Substitutions in a nanobody designed against a DUF6318 domain-containing protein

Target, a DUF6318 domain-containing protein from unclassified Phycicoccus (possibly one domain of it): MAVPPAASKKTPEGAEAFARFYTESMDAAMVAGSSAEITALSLRSCNACTRLIKVVDERAAKGQHQEKRSFTLGASQLDPSSSNTRPIVEVLVTNAGGRIVDQEGVTVSKLGEERLNFRHTLAWRDGWRVEKSELIR

Starting binder, a 119-residue nanobody: QVQLVESGGGLVQAGGSLRLSCGASGTISRIYLMGWYRQASGKQRELVASIYSNGRTMYADSVKGRFTISRDNAKNTVYLQMNSLKPEDTAVYYCKALIVRRDDWGFYWGQGTQVTVSS

The two are predicted to dock like this:
Amino acid sequence: MAVPPAASKKTPEGAEAFARFYTESMDAAMVAGSSAEITALSLRSCNACTRLIKVVDERAAKGQHQEKRSFTLGASQLDPSSSNTRPIVEVLVTNAGGRIVDQEGVTVSKLGEERLNFRHTLAWRDGWRVEKSELIR
Amino acid sequence: QVQLVESGGGLVQAGGSLRLSCGASGTISRIYLMGWYRQASGKQRELVASIYSNGRTMYADSVKGRFTISRDNAKNTVYLQMNSLKPEDTAVYYCKALIVRRDDWGFYWGQGTQVTVSS
């Protein structure tokens, strides 16, 4: 779960690669029941990031997690309205949904299928971090 | 340094066509993204179309099927072919580019070109 080399470059391509990696890391965090990596990649100013971290942590405290990966990443793009100090990347996701399970594998809730468009605003802090994240539509 | 120059604007009747051009010049290592925005009187500037260096394109819903963006990488130029023009397409059209230079990259705007569609 280390940031790939391509996602570590201070370039438009690096920003796009990082946004995709972060989006996959959100899915991975839900399955692993650990917010450690998302926390390291997020700025404290990111309210949506904090909400995700809280969901993961609260489920983990109950012995719960998402059963399996559910994100399939589609197209991504650097928004032309971005600035070089705050790149903005949109990432399309098909979320297959699935089960939230307890320690015994018993289903405690279900998530439906949906299409998501994440809009990540990035900042450079010796590597990319997510400063803001939004769902569009 | 870096300059974007638009051309091809003008007055046209509804249903007509125009072709806009935007050329980039100056200290340029590569151009990652070029596109067109428009601003109608009293409204905010909005994205019309953009094209990435790899050929990926994006269009506003209001222009899909009528406008086509293309680029000539050798000339650092982007084109907007505007067909089936409507009075609501009347606006100042601006070129915007994400230009990569040696160890930096940034966004640049052109000065704009007026497009007026009469009914």
């Amino acid at each position: 779960m280390a940031v790939p080399p391509a996602a570590s470059k201070k370039t438009p391509e690096g920003a796009e690669a990082f946004a995709r990696f972060y989006t996959e890391s959100m899915d991975a965090a839900m399955v692993a029941g650990s917010s450690a990596e998302i926390t390291a990649l997020s700025l404290r100013s990111c309210n949506a990031c904090t909400r995700l971290i809280k969901v993961v942590d609260e489920r983990a405290a109950k012995g719960q997690h998402q059963e399996k990966r559910s994100f399939t990443l589609g197209a991504s793009q650097l928004d032309p309205s971005s600035s070089n100090t705050r790149p903005i990347v949109e990432v399309l996701v098909t979320n297959a949904g699935g089960r939230i399970v307890d320690q015994e594998g018993v289903t405690v809730s279900k998530l439906g299928e949906e299409r998501l468009n994440f809009r990540h605003t990035l900042a450079w802090r010796d590597g990319w971090r997510v400063e803001k994240s939004e769902l569009i539509r | 340094q870096v300059q974007l120059v638009e051309s091809g604007g003008g007055l046209v009747q509804a249903g007509g066509s125009l072709r806009l051009s935007c050329g980039a010049s100056g200290t340029i290592s590569r151009i990652y993204l070029m596109g067109w925005y428009r601003q109608a009187s009293g409204k905010q500037r909005e994205l019309v179309a953009s094209i990435y260096s790899n050929g990926r394109t994006m269009y506003a819903d209001s222009v899909k099927g009528r406008f086509t963006i293309s680029r000539d990488n050798a000339k650092n130029t982007v084109y907007l072919q505007m067909n089936s023009l409507k009075p609501e397409d009347t606006a100042v059209y601006y070129c915007k580019a994400l230009i990569v230079r040696r160890d930096d990259w940034g966004f640049y705007w052109g000065q704009g070109t007026q497009v007026t569609v009469s009914s």

The site combines a helix and its preceding loop (target K10 to E16) with a strand and the loop that follows it (target Q77 to P87). In the starting binder, R30 and Y32 face the acidic helix, Y52 lies against the strand, L33, Y37 and L47 surround target P80, and W105 spans the two loops. Numbering is sequential along each chain and follows no antibody scheme. All structures and outcomes here are computed, and none is measured.

The first candidate changes G to A at position 35, in CDR1, and R to N at position 56, in CDR2. It is predicted to enhance affinity and becomes the best design so far. N56 gives up the arginine's hydrogen bond to the target S76 backbone and only brushes Q77, while position 35 makes no lasting contact in either form. The contacts do not explain the gain.

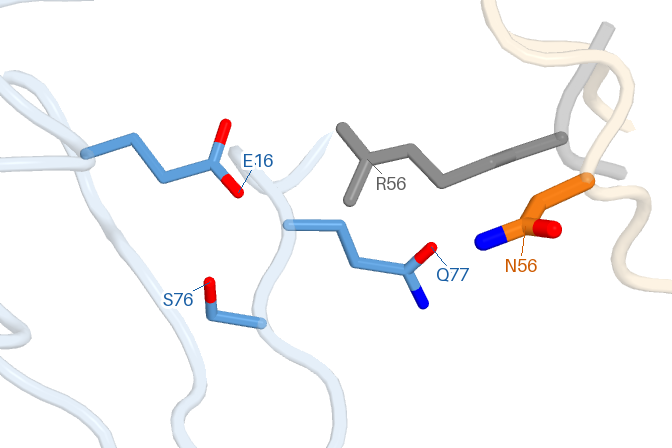
R to N at position 56, with the old side chain gray, the new one orange, and target E16, S76 and Q77 blue. Throughout, dashed lines are the polar contacts of just the one model drawn; the discussion ignores those that don't recur across predictions.

Changing M to N at position 58, in CDR2, and F to S at position 107, in CDR3, greatly enhances modelled affinity, and both substitutions are carried forward. Position 58 still only grazes target Q77. The phenylalanine lay against target P80, S82 and S83, whereas serine hardly reaches S82, and binder Y32 and W105 gain contacts with target L78. Removing the ring may let these neighbors settle closer.

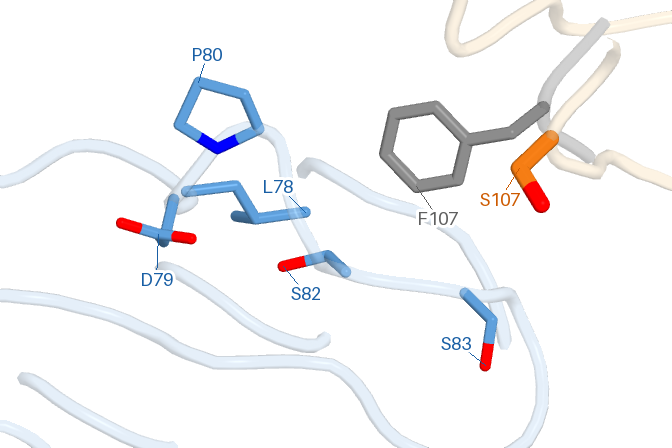
F to S at position 107, near target P80, S82 and S83.

The next candidate changes L to A at position 98 and W to L at position 105, both in CDR3. The computed verdict is strongly destabilizing for binding. L98 rested on target S82, while W105 hydrogen-bonded to target K10 and N84 and packed across both loops. No reliable bound arrangement emerges, so the new contacts are unknown.

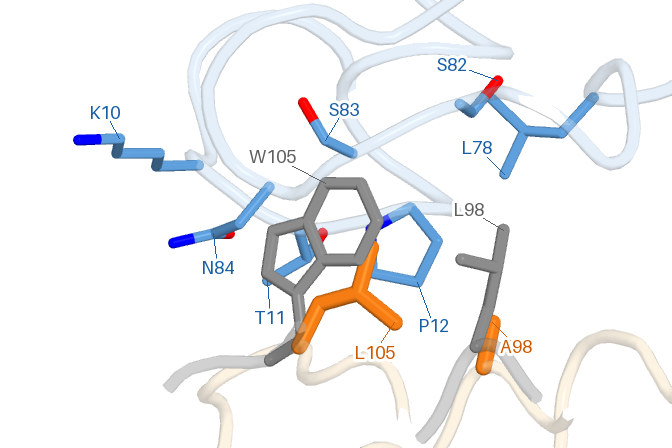
W to L at position 105 and L to A at position 98, near target P12, S82 and N84.

Pairing L to S at position 33, in CDR1, with W to L at position 105 is expected to strongly disfavor binding. The leucine that met target P80 is lost along with the tryptophan, and again the binder cannot be placed with confidence. The shared substitution suggests that leucine is too small to stand in for the indole ring.

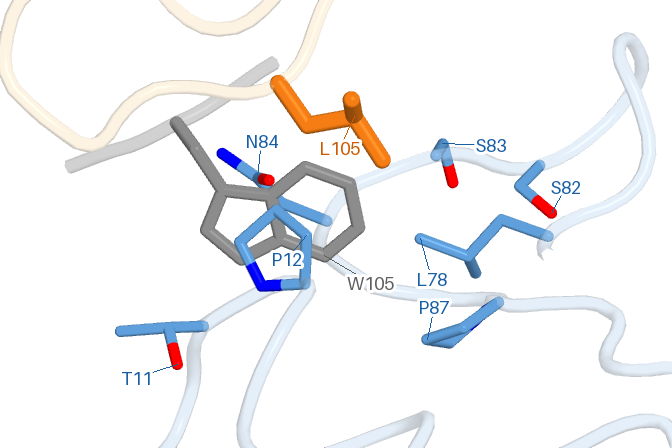
W to L at position 105, near target T11, P12, N84 and P87.

When L to A at position 98 and D to G at position 103 are introduced, predicted binding is weakened. Alanine no longer reaches target S82, and binder Y32 and W105 lose hydrogen bonds to the target backbone. Position 103 has no persistent contact either way. A shorter side chain or a more flexible CDR3 could loosen the fit.

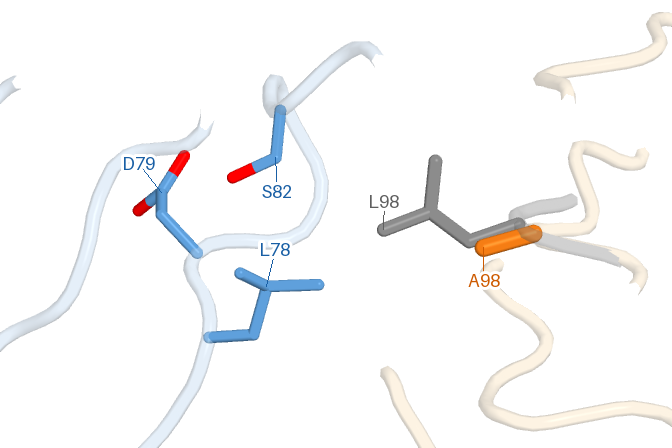
L to A at position 98, near target L78, D79 and S82.

The candidate with Y to W at position 52, in CDR2, and W to V at position 105 is predicted to lower affinity sharply. Y52 had packed against target Q77 and L78, but the new complex is too uncertain to read. Valine, like leucine, lacks the indole's breadth and hydrogen-bond donor, which may account for this.

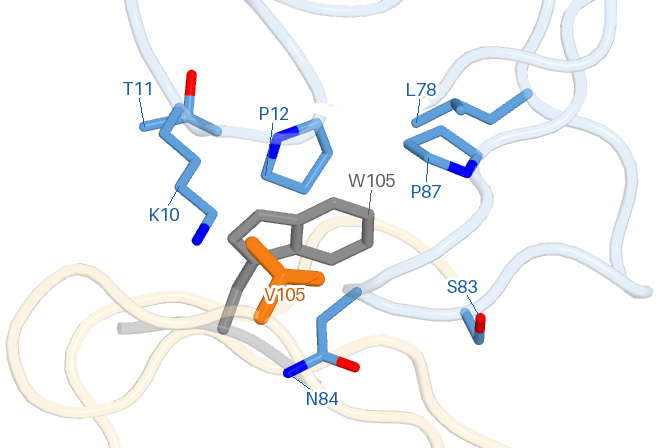
W to V at position 105, near target K10, P12 and N84.

Changing Y to R at position 52 and S to N at position 107 greatly reduces modelled affinity. R52 keeps the hydrogen bond to the target L78 backbone and adds one to Q77, but stops packing against L78. Binder N107 bonds to the backbone of target S81 and S82, while binder Y32 loses its bond to target L78. The added polar contacts apparently cannot repay the losses along the strand.

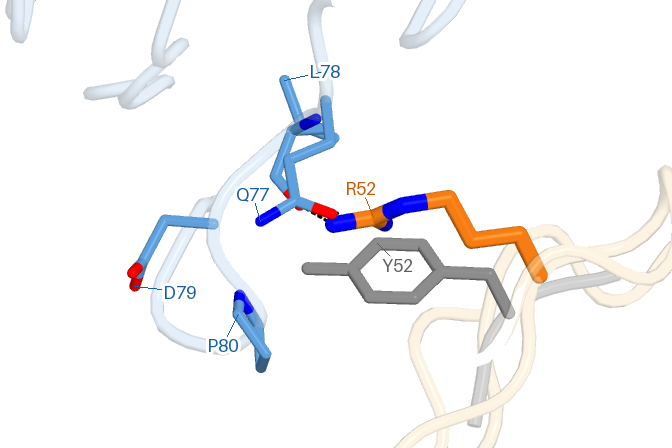
Y to R at position 52, beside target Q77 to P80.

For Y to L at position 32, in CDR1, with Y to W at position 52, the computed verdict is destabilizing. L32 still touches target P12 but loses the tyrosine's hydrogen bonds to target E16 and the L78 backbone. W52 covers target Q77 and L78 without a hydrogen bond. Either loss could matter.

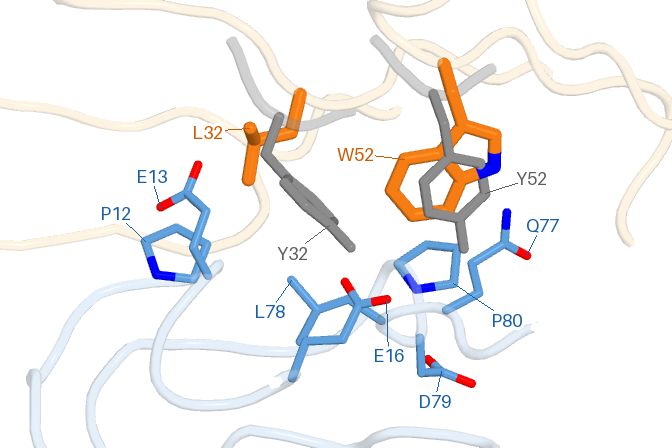
Y to L at position 32 and Y to W at position 52, near target P12, E16, Q77 and L78.

Together, R to T at position 30, in CDR1, and L to F at position 98 are expected to strongly disfavor binding. Threonine forfeits the salt bridge to target E13. F98 spreads over target L78, S82 and S83, and binder W105 comes away from L78. Both the lost charge pair and crowding of the tryptophan are plausible causes.

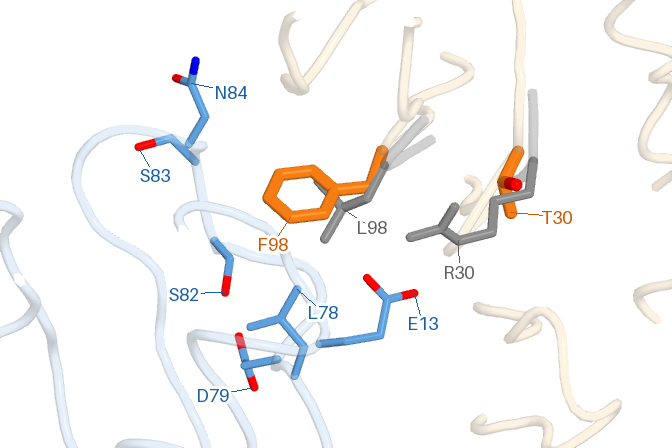
L to F at position 98 and R to T at position 30, near target E13, L78 and S82.

With L to A at position 98 and W to F at position 105, predicted binding is much weakened. Phenylalanine keeps much of the tryptophan's packing, but loses target L78 and P87 and has no ring NH to offer the K10 backbone. A98 makes no stable contact. An aromatic ring seems enough to hold the binder in place here, without fully replacing the indole.

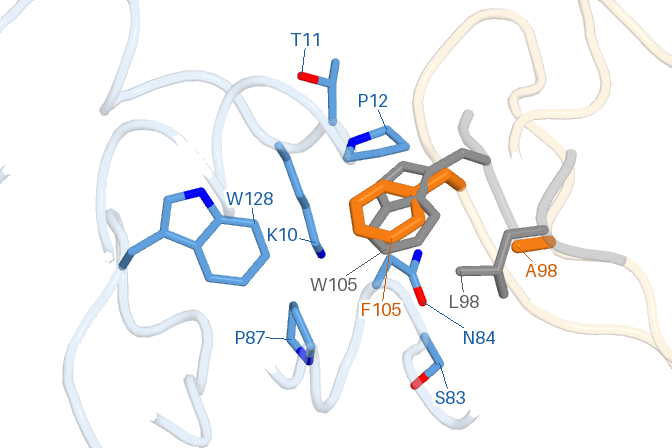
W to F at position 105 and L to A at position 98, near target K10, P12, N84 and P87.

The candidate with L to H at position 33 and A to G at position 35 is predicted to lower affinity. Histidine still meets target P80, but glycine loses alanine's light touch there, and binder L47 and Y52 lose packing on target P80 and L78, respectively. The proline may prefer nonpolar surroundings.

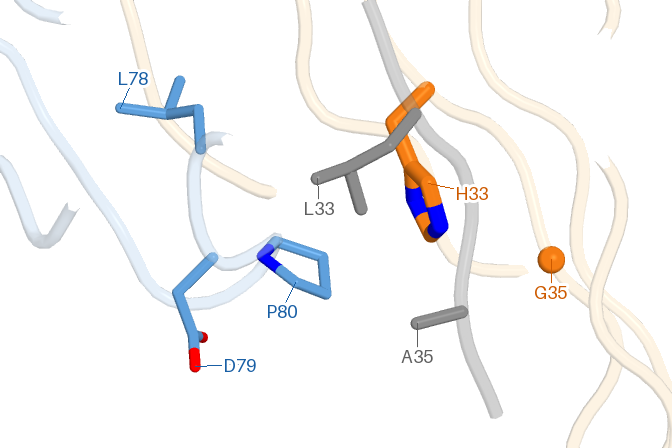
L to H at position 33 and A to G at position 35, beside target L78 to P80.

Changing Y to W at position 32 and G to D at position 106, in CDR3, reduces modelled affinity. W32 lies against target P12 and E13 but bonds to neither E16 nor L78, while binder D106 presses on target N84. As with leucine at position 32, the missing tyrosine hydrogen bonds are a likely cost.

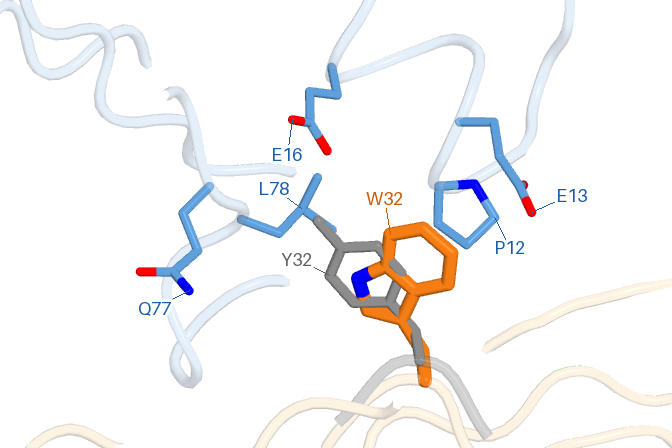
Y to W at position 32, near target P12, E13, E16 and L78.

For Y to S at position 52 with W to F at position 105, the computed verdict is strongly destabilizing. Serine scarcely reaches target Q77 and leaves L78, and binder F105 again lacks the bond to target K10. Binder K96 also loses its hydrogen bond to the target P80 backbone, suggesting a wider disturbance.

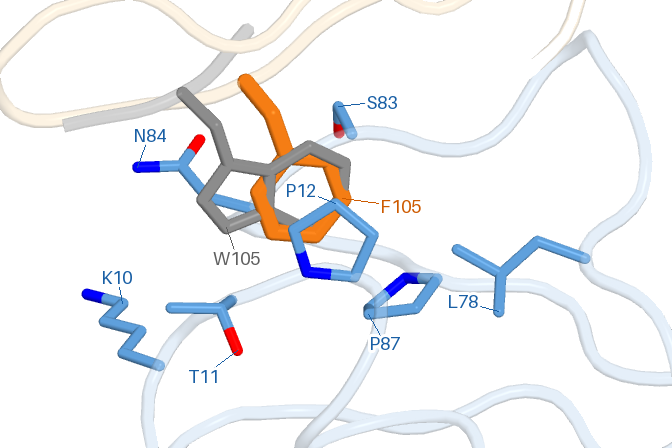
W to F at position 105, near target K10, P12, S83 and N84.

Combining Y to N at position 52 with S to V at position 107 is expected to strongly disfavor binding. N52 only skims target S76 and Q77, and binder Y32 and W105 lose bonds to target L78 and K10, although V107 gains packing on target S81. Asparagine, like serine, seems too small to cover the strand.

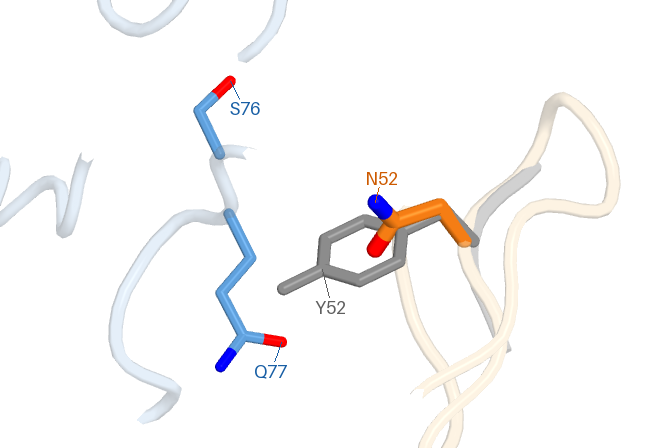
Y to N at position 52, near target S76 and Q77, with the old binder overlaid on the new pose.

When Y to D at position 32 and N to P at position 58 are introduced, predicted binding is greatly weakened. D32 retains only a faint contact with target P12 and may be repelled by the nearby E13 and E16. Binder P58 makes no lasting contact and could strain the CDR2 backbone.

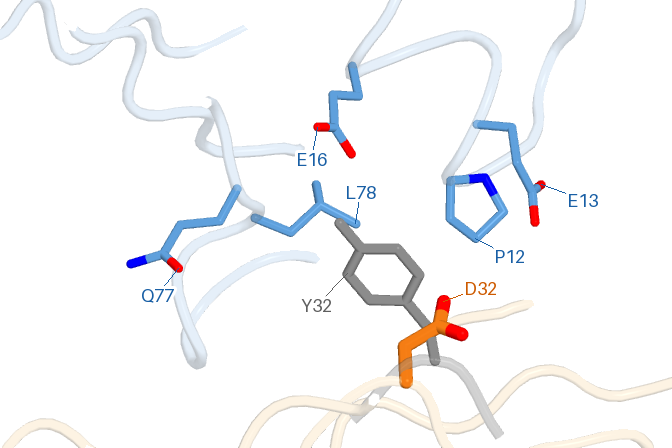
Y to D at position 32, near target P12, E13 and E16.

The candidate with K to D at position 96, in CDR3, and S to V at position 107 is predicted to lower affinity. Lysine donated a hydrogen bond to the target P80 backbone, which a carboxylate cannot do, and V107 only grazes the target loop. New packing by binder A35, Y37 and L98 apparently does not compensate.

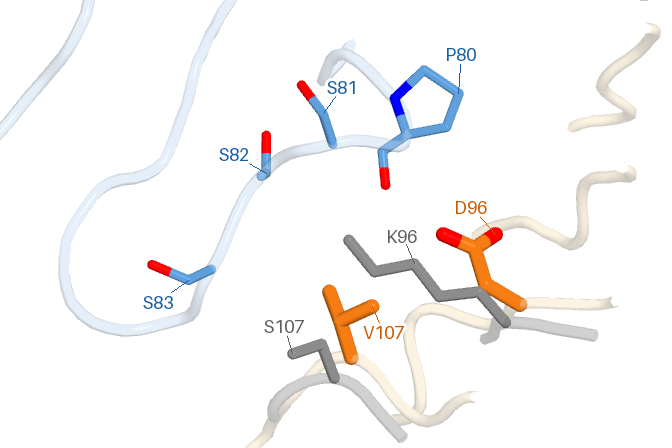
K to D at position 96 and S to V at position 107, beside target P80 to S83.

Changing Y to W at position 52 and S to D at position 107 enhances modelled affinity, and this candidate becomes the best design so far. W52 packs against target Q77 and P80 and keeps the hydrogen bond to the L78 backbone, which it lacked when paired with binder L32. D107 rests on target S83, binder Y37 gains a bond to the target P80 backbone, and binder L98 reaches target L78. Tryptophan may suit the strand when binder Y32 and W105 are intact, though its effect cannot be separated from that of D107.

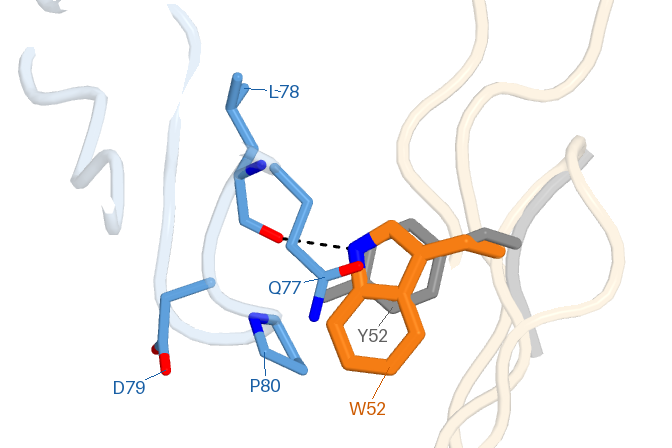
Y to W at position 52, beside target Q77 to P80.

On that design, L to G at position 33 with L to R at position 98 is expected to strongly disfavor binding. The leucines had covered target P80, L78 and S82, and without them no dependable complex is found. Glycine may leave a gap, while arginine may bury a charge.

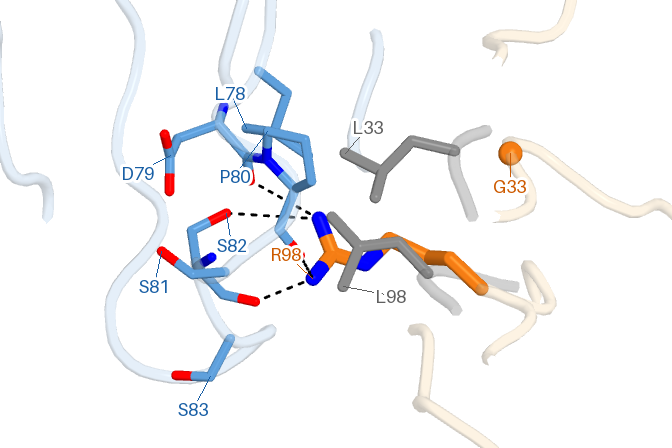
L to R at position 98 and L to G at position 33, beside target L78 to S83.

The best design overall differs from the start by A35, W52, N56, N58 and D107. It is predicted to bind far better, and its interface is modelled with confidence.

Its sequence is: QVQLVESGGGLVQAGGSLRLSCGASGTISRIYLMAWYRQASGKQRELVASIWSNGNTNYADSVKGRFTISRDNAKNTVYLQMNSLKPEDTAVYYCKALIVRRDDWGDYWGQGTQVTVSS

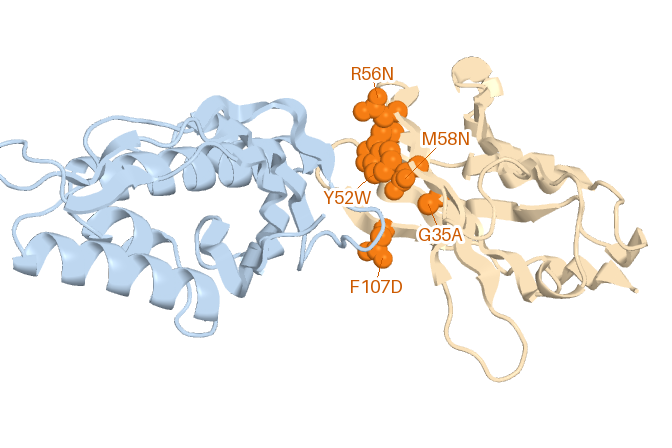
The whole final complex, with the target pale blue, the binder pale orange and side chains that differ from the start as orange spheres.

Because every candidate pairs two substitutions, preferences at single positions remain inferences. The predictions favor a binder built around three aromatic residues: W105 spanning the target's two loops, Y32 hydrogen-bonding to target E16 and L78, and tryptophan or tyrosine at position 52 along the strand. In support, they favor leucines at positions 33 and 98, R30 opposite target E13, K96 donating to the target backbone, and a small polar residue, serine or aspartate, at position 107. They disfavor shrinking W105, placing a nonaromatic residue at position 52, putting aspartate at position 32 or 96, and trading packing around target L78 and P80 for extra polar contacts.